# Reading a Binding Site Through Antibody Substitutions

The target was an iron-sulfur cluster assembly protein from the bacterium Desmospora; the chain shown may be only one domain of it. Proteins of this kind help build the iron-sulfur clusters that many enzymes need. Both the structures and the binding effects described here were computed, not measured in a laboratory.

Target sequence: MEVIIEPNTHQRLMECRPTTDAALRLAALHEGCGCGATLLYEMNWDLPQPDDLRQEVGSITVVVDRESALYFDSTLQVEHLPDANGFSLKSANQIYLSNTAL

The binder was an antibody Fv, a heavy and a light variable domain. Residues are numbered sequentially along each chain.

Starting antibody: VH: EVQLLESGGGLVQPGGSLRLSCAASGFTFSNVLMSWVRQAPGKGLELVSDIWIFGSNPATYYSDSVKDRFTISRDDSKNTLYLQMNSLRAEDTAVYYCTVQGKADRQYWGQGTLVTVSS VL: DIQLTQSPSSLSASVGDRVTITCRASQSLEFKGGYSLHWYQQKPGKAPKLLIYRASSLQSGVPSRFSGSGSGTDFTLTISSLQPEDFATYYCQHFSNTSFTFGGGTKVEIK

This is the structural model for those sequences.
């Protein structure tokens, strides 16, 4: 899995990062009663864990747990949305998050 | 159609080495967990090793029983998974399965290759 | 590491019987709102086949007589009406950030 962050988005992420130790966590969460669980996606700042899959994108560390990784496509793009003051997470095939605050 | 074909099994003496290969076809190697799982005769299933590619770096796992003796690798340009097995012991005797786990809990298994470690 | 304990280790049943197999984890398998507990069927000389994923979801092409339930540490595979082709060994399996492990298996023999 490869995460793409364009220079403008990268700069904005650096401005939003709460600490120098914080990583950008991508997660897939299972929500439901067990009769048809829905996947919810998350992108948040978090501390890296020892078992995380880890990738450096410029000065941003991206982390994902091994189970969540199965639910993302091979190439992901994080984009800053200036008008919404938020970020999107998507692939060529799917929008995981149309707008989320960091 | 997804296909996994293991090769490289055979009879080997204790202390010997073998290299297993798993040729994969019918899917892209992006965001898949590839694993070697073994089954000793009359026994259950045991994870041997698994591997991810995340960015440019492989993330690998080894069971304690094979750590420092076995090395997993993958060549995504050839869609091939490898297991280098060194310092083989009688307890390594098993059928070795190649497995791929992808998005939405899609799982694929090869038919296995037999490794027999016997003096 | 998470350990999975299956019971019984073997059983014999007649065609048409309801069969229940249990899998107990050494700690809760809840992670990010779900359970990564899977059930496999293995027939002699064959690779394992996925039946149930994420505790209760039926894999495509698997007969509806197979079902999974459970939460936390306790999980169950049920065969509502045993058929002759269901003679096999059944494994539970957990995959998570920290673990990829199998239960010891349950051999189902048909009388």
């Amino acid at each position: 899995m490869e995460v793409i962050i364009e220079p403008n988005t990268h700069q904005r992420l650096m401005e939003c990062r709460p600490t120098t130790d914080a990583a950008l966590r991508l997660a897939a969460l299972h929500e439901g009663c067990g009769c048809g669980a829905t996947l919810l996606y998350e992108m948040n700042w978090d501390l890296p864990q020892p078992d995380d899959l880890r990738q450096e994108v410029g000065s941003i560390t991206v982390v994902v747990d091994r189970e969540s990784a199965l639910y993302f496509d091979s190439t992901l793009q994080v984009e800053h949305l200036p008008d919404a003051n938020g970020f999107s997470l998507k692939s060529a095939n799917q929008i995981y998050l149309s707008n989320t605050a960091l | 159609e997804v296909q996994l074909l293991e090769s490289g099994g055979g009879l080997v003496q204790p202390g010997g080495s073998l290299r297993l290969s798993c040729a994969a076809s019918g899917f892209t190697f992006s965001n898949v967990l590839m694993s070697w799982v073994r089954q000793a005769p009359g026994k259950g299933l045991e994870l041997v090793s698994d591997i991810w590619i995340f960015g440019s770096n492989p993330a690998t796992y080894y069971s304690d029983s094979v750590k420092d003796r076995f090395t997993i690798s993958r060549d995504d340009s050839k869609n091939t998974l490898y297991l280098q097995m060194n310092s083989l012991r009688a307890e390594d005797t098993a059928v070795y399965y190649c497995t791929v786990q992808g998005k939405a809990d899609r799982q694929y298994w090869g038919q296995g290759t037999l490794v027999t470690v016997s003096s | 590491d998470i350990q999975l304990t299956q019971s019984p280790s073997s059983l014999s049943a007649s065609v048409g019987d309801r069969v229940t197999i249990t899998c107990r984890a050494s700690q809760s398998l809840e992670f990010k709102g779900g359970y990564s507990l899977h059930w496999y069927q293995q027939k002699p000389g064959k690779a394992p086949k996925l039946l149930i994923y994420r505790a209760s979801s039926l894999q495509s092409g698997v007969p509806s007589r197979f079902s999974g339930s459970g939460s936390g540490t306790d999980f169950t595979l049920t065969i509502s009406s045993l058929q002759p082709e269901d003679f096999a060994t059944y494994y539970c399996q957990h995959f998570s950030n920290t673990s990829f492990t199998f239960g010891g298996g349950t051999k189902v023999e048909i009388k």

The site combined a helix (R66 to Y71), neighboring strands (including M1, H30, L53 to Q55 and V62 to V64) and nearby loops. It offered greasy patches beside charged residues, notably D65, R66, E67 and D73. In the starting model, heavy F54 lay against the strands, heavy D50 formed a salt bridge with target R66, and light F95 rested on target R66 and L70. Each candidate below was compared with the parent sequence, meaning the best design at that point.

## 1. Heavy chain, F to L at position 54

This candidate replaced F with L at heavy position 54, in CDR-H2. Predicted binding was weaker, so the parent sequence stayed. F54 had covered target M1, L53, R54, Q55 and V64, whereas the model found no reliable placement for L54. Leucine is greasy but smaller and not aromatic, which may have left this broad patch less well filled.

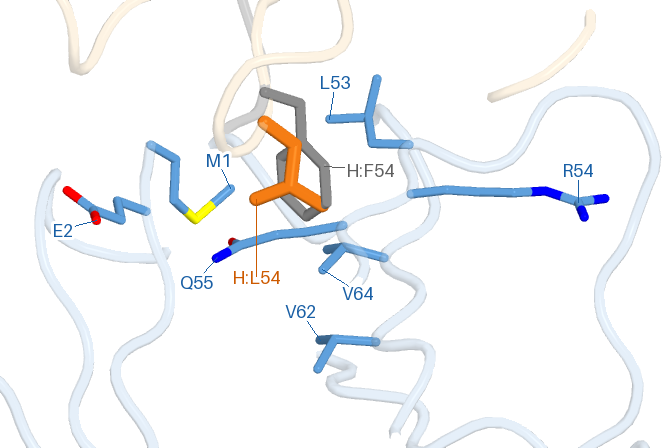
Heavy F54L, with the old side chain in gray, the new one in orange and target residues M1, E2, L53, R54, Q55, V62 and V64 in blue. Throughout, dashed lines are the polar contacts of just the one model drawn; the discussion ignores those that don't recur across predictions.

## 2. Heavy chain, G to A at position 102

Here G became A at heavy position 102, in CDR-H3. The substitution was predicted to be beneficial, and the candidate became the parent sequence. Neither residue explained this directly: G102 had only grazed target L70, and A102 held no steady contact. Nearby, heavy A104 gained a backbone-to-backbone hydrogen bond with target L70, and light R54 gained one to target Y71, while heavy K103 lost its packing against Y71. Alanine is less flexible than glycine, so a steadier loop is a possible reason.

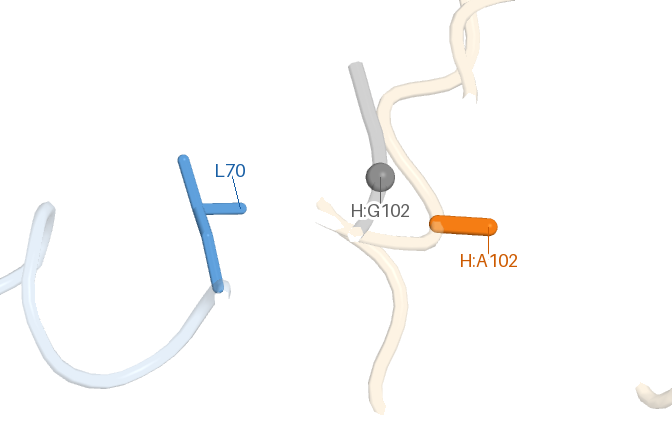
Heavy G102A beside target L70.

## 3. Heavy chain, F to L at position 54

The same F to L substitution at heavy position 54 was placed in the new parent sequence. This time it was predicted to be roughly neutral, and the parent was kept. L54 still touched target M1, L53, R54 and Q55 but gave up V62 and V64. Heavy S30 gained a hydrogen bond to target S74, while light R54 lost a salt bridge with target E67. Leucine's greasy character may have preserved enough of the contact here, though the earlier result shows that its effect depended on the surrounding sequence.

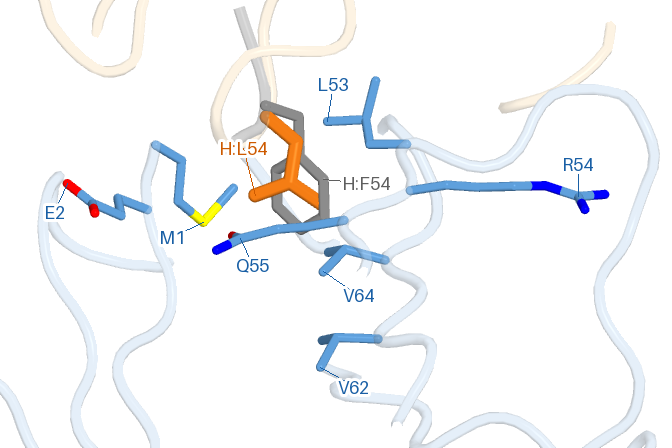
Heavy F54L in the updated parent, with target residues M1, E2, L53, R54, Q55, V62 and V64.

## 4. Heavy chain, I to L at position 53

This candidate put L in place of I at heavy position 53, in CDR-H2. Predicted binding was essentially unchanged, and the parent sequence stayed. Before and after, the residue met target M1 through a backbone-to-backbone hydrogen bond. Because that bond does not involve the side chain, exchanging one greasy side chain for another probably mattered little.

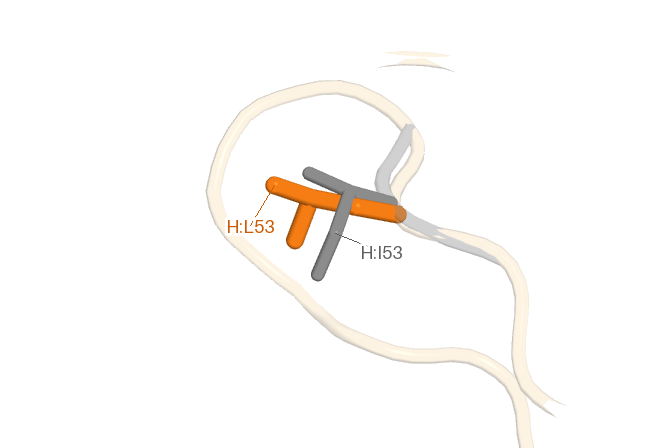
Heavy I53L, with no target residue close enough to be drawn.

## 5. Three substitutions across both chains

This candidate combined A to G at heavy position 104 with F to M at light position 31 and R to S at light position 54. Together they were predicted to be strongly deleterious, and the parent sequence was retained. Heavy A104 had bonded with target L70 and touched Y71; light F31 had leaned on target D65; light R54 had bonded to H30 and Y71 and paired with E67. None of the three replacements settled into a dependable position. Serine cannot supply arginine's positive charge to E67, but the combined test cannot say which substitution did the harm.

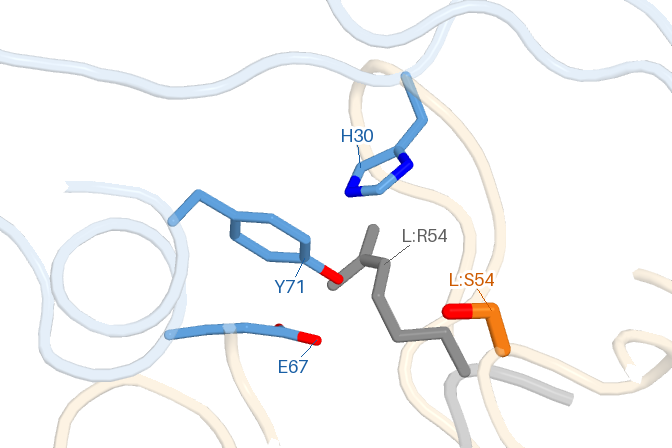
Light R54S, laid onto the earlier design's pose, with target residues H30, E67 and Y71.

## 6. Light chain, K to D at position 32

At light position 32, in CDR-L1, K was changed to D. Predicted binding was much weaker, and the candidate was set aside. K32 had shared a backbone-to-backbone hydrogen bond with target H30 and lain against target D65; D32 had no trustworthy placement. The likely reason is charge: the substitution put a negative side chain where a positive one had faced the negative D65.

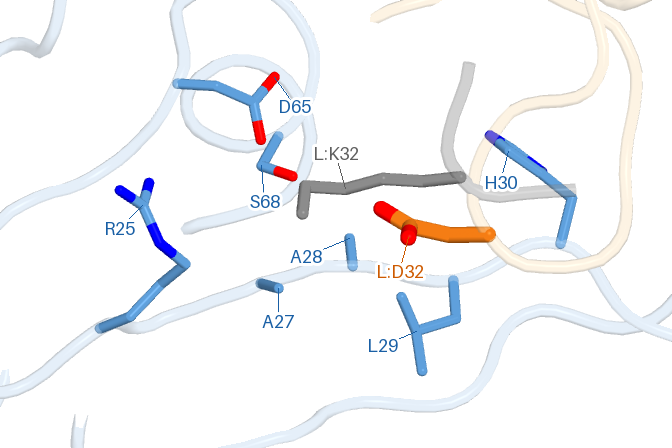
Light K32D, with target residues R25, A27, A28, L29, H30, D65 and S68.

## 7. Light chain, F to Y at position 95

The substitution was F to Y at light position 95, in CDR-L3. It was predicted to be neutral, leaving the parent sequence in place. F95 had lain against target R66; Y95 did the same and added a hydrogen bond to it. Keeping the aromatic ring probably kept most of what mattered, and the extra bond brought no clear predicted gain.

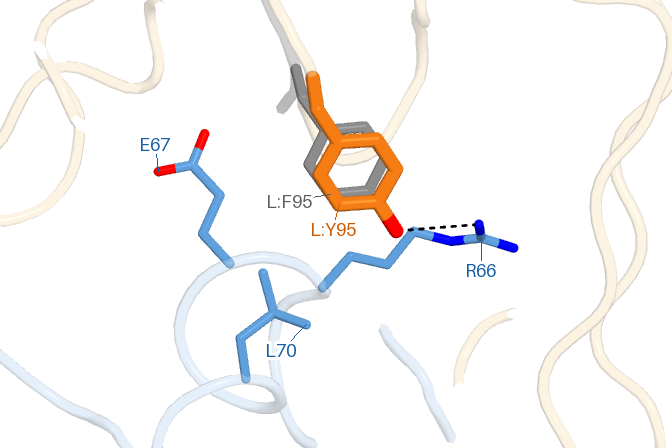
Light F95Y, with target residues R66, E67 and L70.

## 8. Light chain, F to H at position 31

Light position 31, in CDR-L1, went from F to H. Predicted binding was about the same, so the parent sequence did not change. F31 had rested on target D65. H31 instead formed a hydrogen bond to D65 and lay against target E67, while light K32 lost its packing on D65. Histidine's polar ring suits these acidic neighbors, which may have offset the loss of phenylalanine's greasy surface.

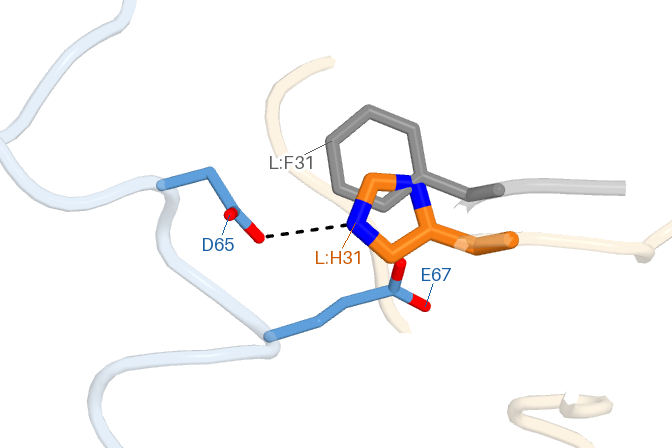
Light F31H, with target residues D65 and E67.

## 9. Heavy chain, W to M at position 52

In this candidate, W gave way to M at heavy position 52, in CDR-H2. Predicted binding was stronger, and it became the parent sequence. Both side chains covered target L53, R66, A69 and L70, so the direct contacts do not explain the gain. Elsewhere, heavy F54 reached target V3, and the backbones of light S96 and N97 gained hydrogen bonds to target R66. What can be said is that a smaller, greasy side chain was enough here.

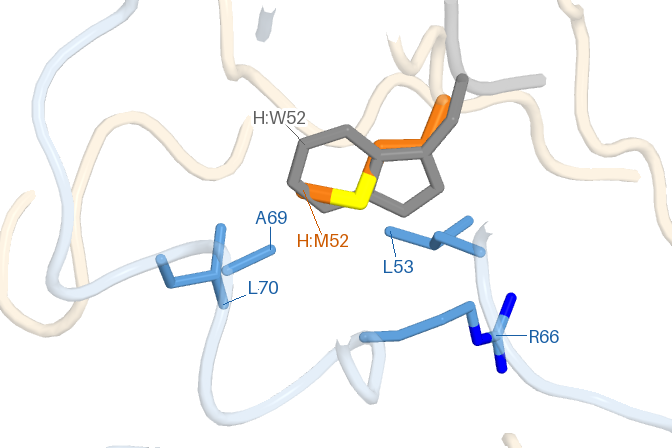
Heavy W52M, with target residues L53, R66, A69 and L70.

## 10. Light chain, F to L at position 95

F was replaced with L at light position 95. This was predicted to be strongly deleterious, and the parent sequence was kept. F95 had lain against target R66 and L70; L95 only brushed them and E67. The backbone hydrogen bonds from light S96 and N97 to R66 also disappeared. Since tyrosine had been tolerated here, the missing aromatic ring is the likeliest cause.

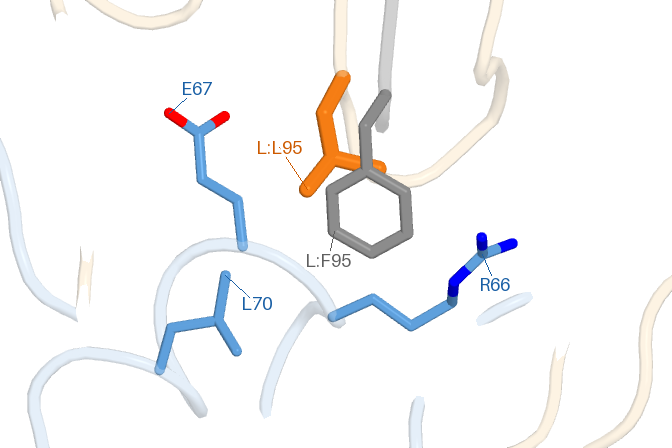
Light F95L, with target residues R66, E67 and L70.

## 11. Heavy chain, A to G at position 104

This candidate carried A to G at heavy position 104, in CDR-H3, on its own. Predicted binding was weaker, and the parent sequence stood. A104 had rested on target Y71, while G104 made only slight contact with L70 and Y71. Heavy D105 gained a hydrogen bond to Y71, but heavy N57 lost its bond to the backbone of target R54. Glycine has no side chain to cover the greasy surface, a plausible reason for the drop.

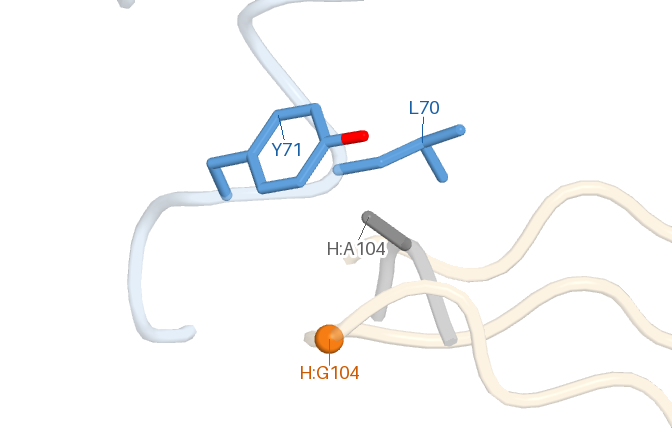
Heavy A104G, with target residues L70 and Y71.

## 12. Light chain, F to T at position 31

Light F31 was changed to T. The substitution was predicted to be deleterious, so the parent sequence remained. F31's contact with target D65 vanished, and T31 only skimmed E67. Heavy K103 also lost its salt bridge with target D73. Threonine is small and has no ring, so it probably covered too little of this surface.

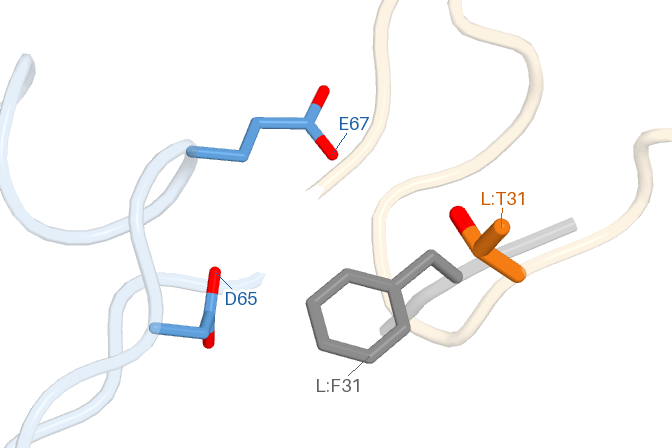
Light F31T, with target residues D65 and E67.

## 13. Three substitutions in the light chain

This candidate joined F to A at position 31, G to F at position 34 and F to H at position 95, all in the light chain. Predicted binding was much weaker, and the parent sequence was kept. F31 had touched target D65, G34 had come near H30, and F95 had covered R66 and L70; the model could not reliably place any of the replacements. Alanine offers far less surface than phenylalanine, but the damage cannot be divided among the three.

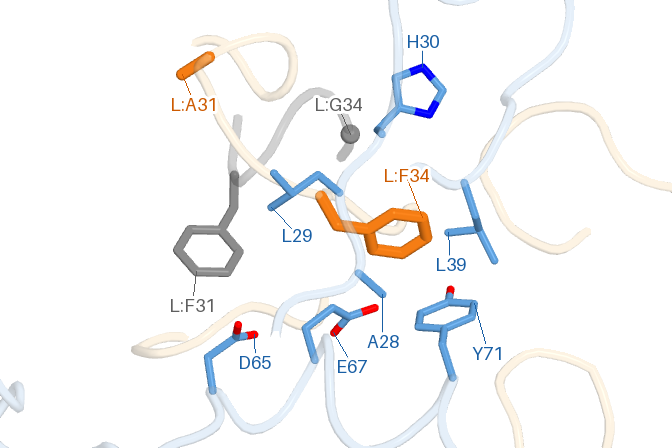
Light G34F and F31A, with target residues A28, L29, H30, L39, D65, E67 and Y71.

## 14. Three substitutions across both chains

Here N became D at heavy position 31, A became W at heavy position 104, and F became H at light position 31. The combination was predicted to be beneficial and became the parent sequence. Heavy N31 had touched target M1 and S74 and bonded to the backbone of F72; D31 kept to S74. W104 covered target E67, L70 and Y71, well beyond A104's contact with Y71, and bonded to the backbone of E67. Light H31 again bonded to D65 and met E67. Tryptophan's larger greasy surface may have helped, but no single substitution can be credited.

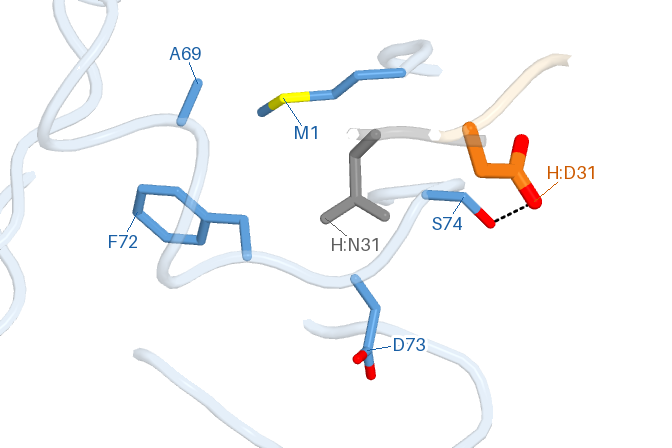
Heavy N31D, with target residues M1, A69, F72, D73 and S74.

## 15. Light chain, H to L at position 31

Light H31 was replaced with L. Predicted binding was weaker, and the parent sequence was retained. H31's hydrogen bond to target D65 and its packing against E67 were gone, and L31 held no steady contact. Heavy K103 gained several contacts, yet heavy I53 lost its backbone bond with M1. Leucine cannot form a side-chain hydrogen bond, so it probably suited these acidic residues poorly.

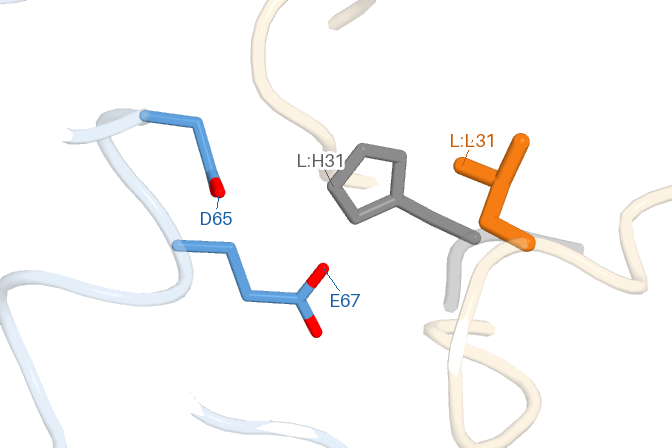
Light H31L, with target residues D65 and E67.

## 16. Heavy chain, D to P at position 31

At heavy position 31, in CDR-H1, D was changed to P. The substitution was predicted to be beneficial, and the candidate became the parent sequence. This came despite a loss: D31 had touched and hydrogen bonded to target S74, whereas P31 had no steady contact. Next to it, heavy V32 now met target L70, and the backbone of light S96 bonded to R66. Proline is rigid, so it may have steadied the loop, but the contacts do not prove it.

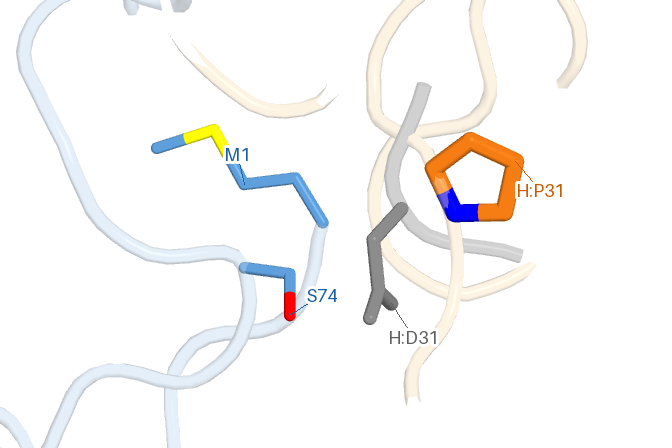
Heavy D31P, with target residues M1 and S74.

## 17. Light chain, K to H at position 32

K was replaced with H at light position 32. Predicted binding was weaker, and the parent sequence was unchanged. H32 kept the backbone bond with target H30 and the contact with L29, and gained a hydrogen bond to D65, but lost A27. Histidine usually carries less positive charge than lysine, which may explain the drop beside D65.

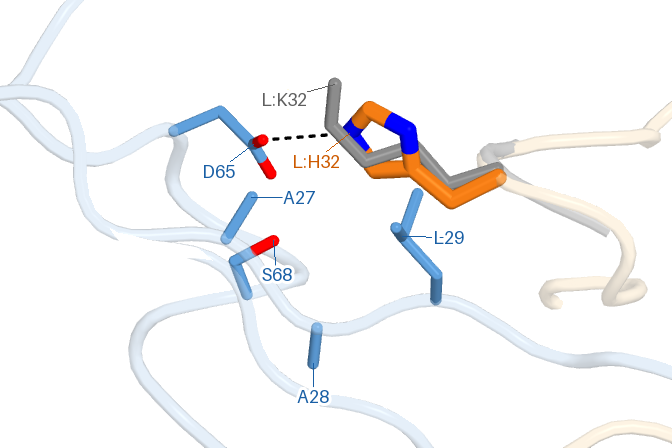
Light K32H, with target residues A27, A28, L29, D65 and S68.

## The best design and what this target wants

The overall best was the candidate with heavy P31. Relative to the starting antibody it carried heavy N31P, W52M, G102A and A104W, and light F31H, and its predicted binding was much stronger.

Final antibody: VH: EVQLLESGGGLVQPGGSLRLSCAASGFTFSPVLMSWVRQAPGKGLELVSDIMIFGSNPATYYSDSVKDRFTISRDDSKNTLYLQMNSLRAEDTAVYYCTVQAKWDRQYWGQGTLVTVSS VL: DIQLTQSPSSLSASVGDRVTITCRASQSLEHKGGYSLHWYQQKPGKAPKLLIYRASSLQSGVPSRFSGSGSGTDFTLTISSLQPEDFATYYCQHFSNTSFTFGGGTKVEIK

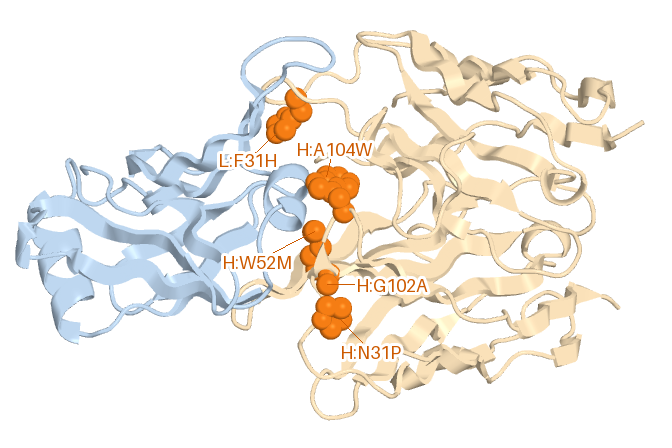
The whole final complex, with the target in pale blue, the binder in pale orange and the side chains that differ from the start as orange spheres.

The predictions favored a binder that covered the target's greasy surface and answered its charges. Light position 95 wanted an aromatic ring over R66 and L70: tyrosine was tolerated, leucine was not. Light position 32 favored lysine near D65; histidine was worse and aspartate far worse. At light position 31, phenylalanine and histidine scored alike when exchanged alone, while threonine, and later leucine in place of histidine, were poorer.

In the heavy chain, position 54 was best kept as a large, greasy residue against M1, L53 and the valines, since leucine ranged from neutral to harmful. Position 52 accepted methionine. Position 104 should not be glycine; tryptophan looked promising, but it was only introduced alongside other substitutions. Position 53 mainly offered its backbone to M1, so isoleucine and leucine served equally. Alanine at 102 and proline at 31 helped without steady contacts of their own, a reminder that a loop residue can matter without touching the target.

Heavy D50 with R66 and heavy K103 with D73 formed salt bridges in the final model. Neither was varied, so keeping them is prudent, not proven. The main things to avoid were negative charge beside D65 and small or non-aromatic replacements where a ring covered the helix.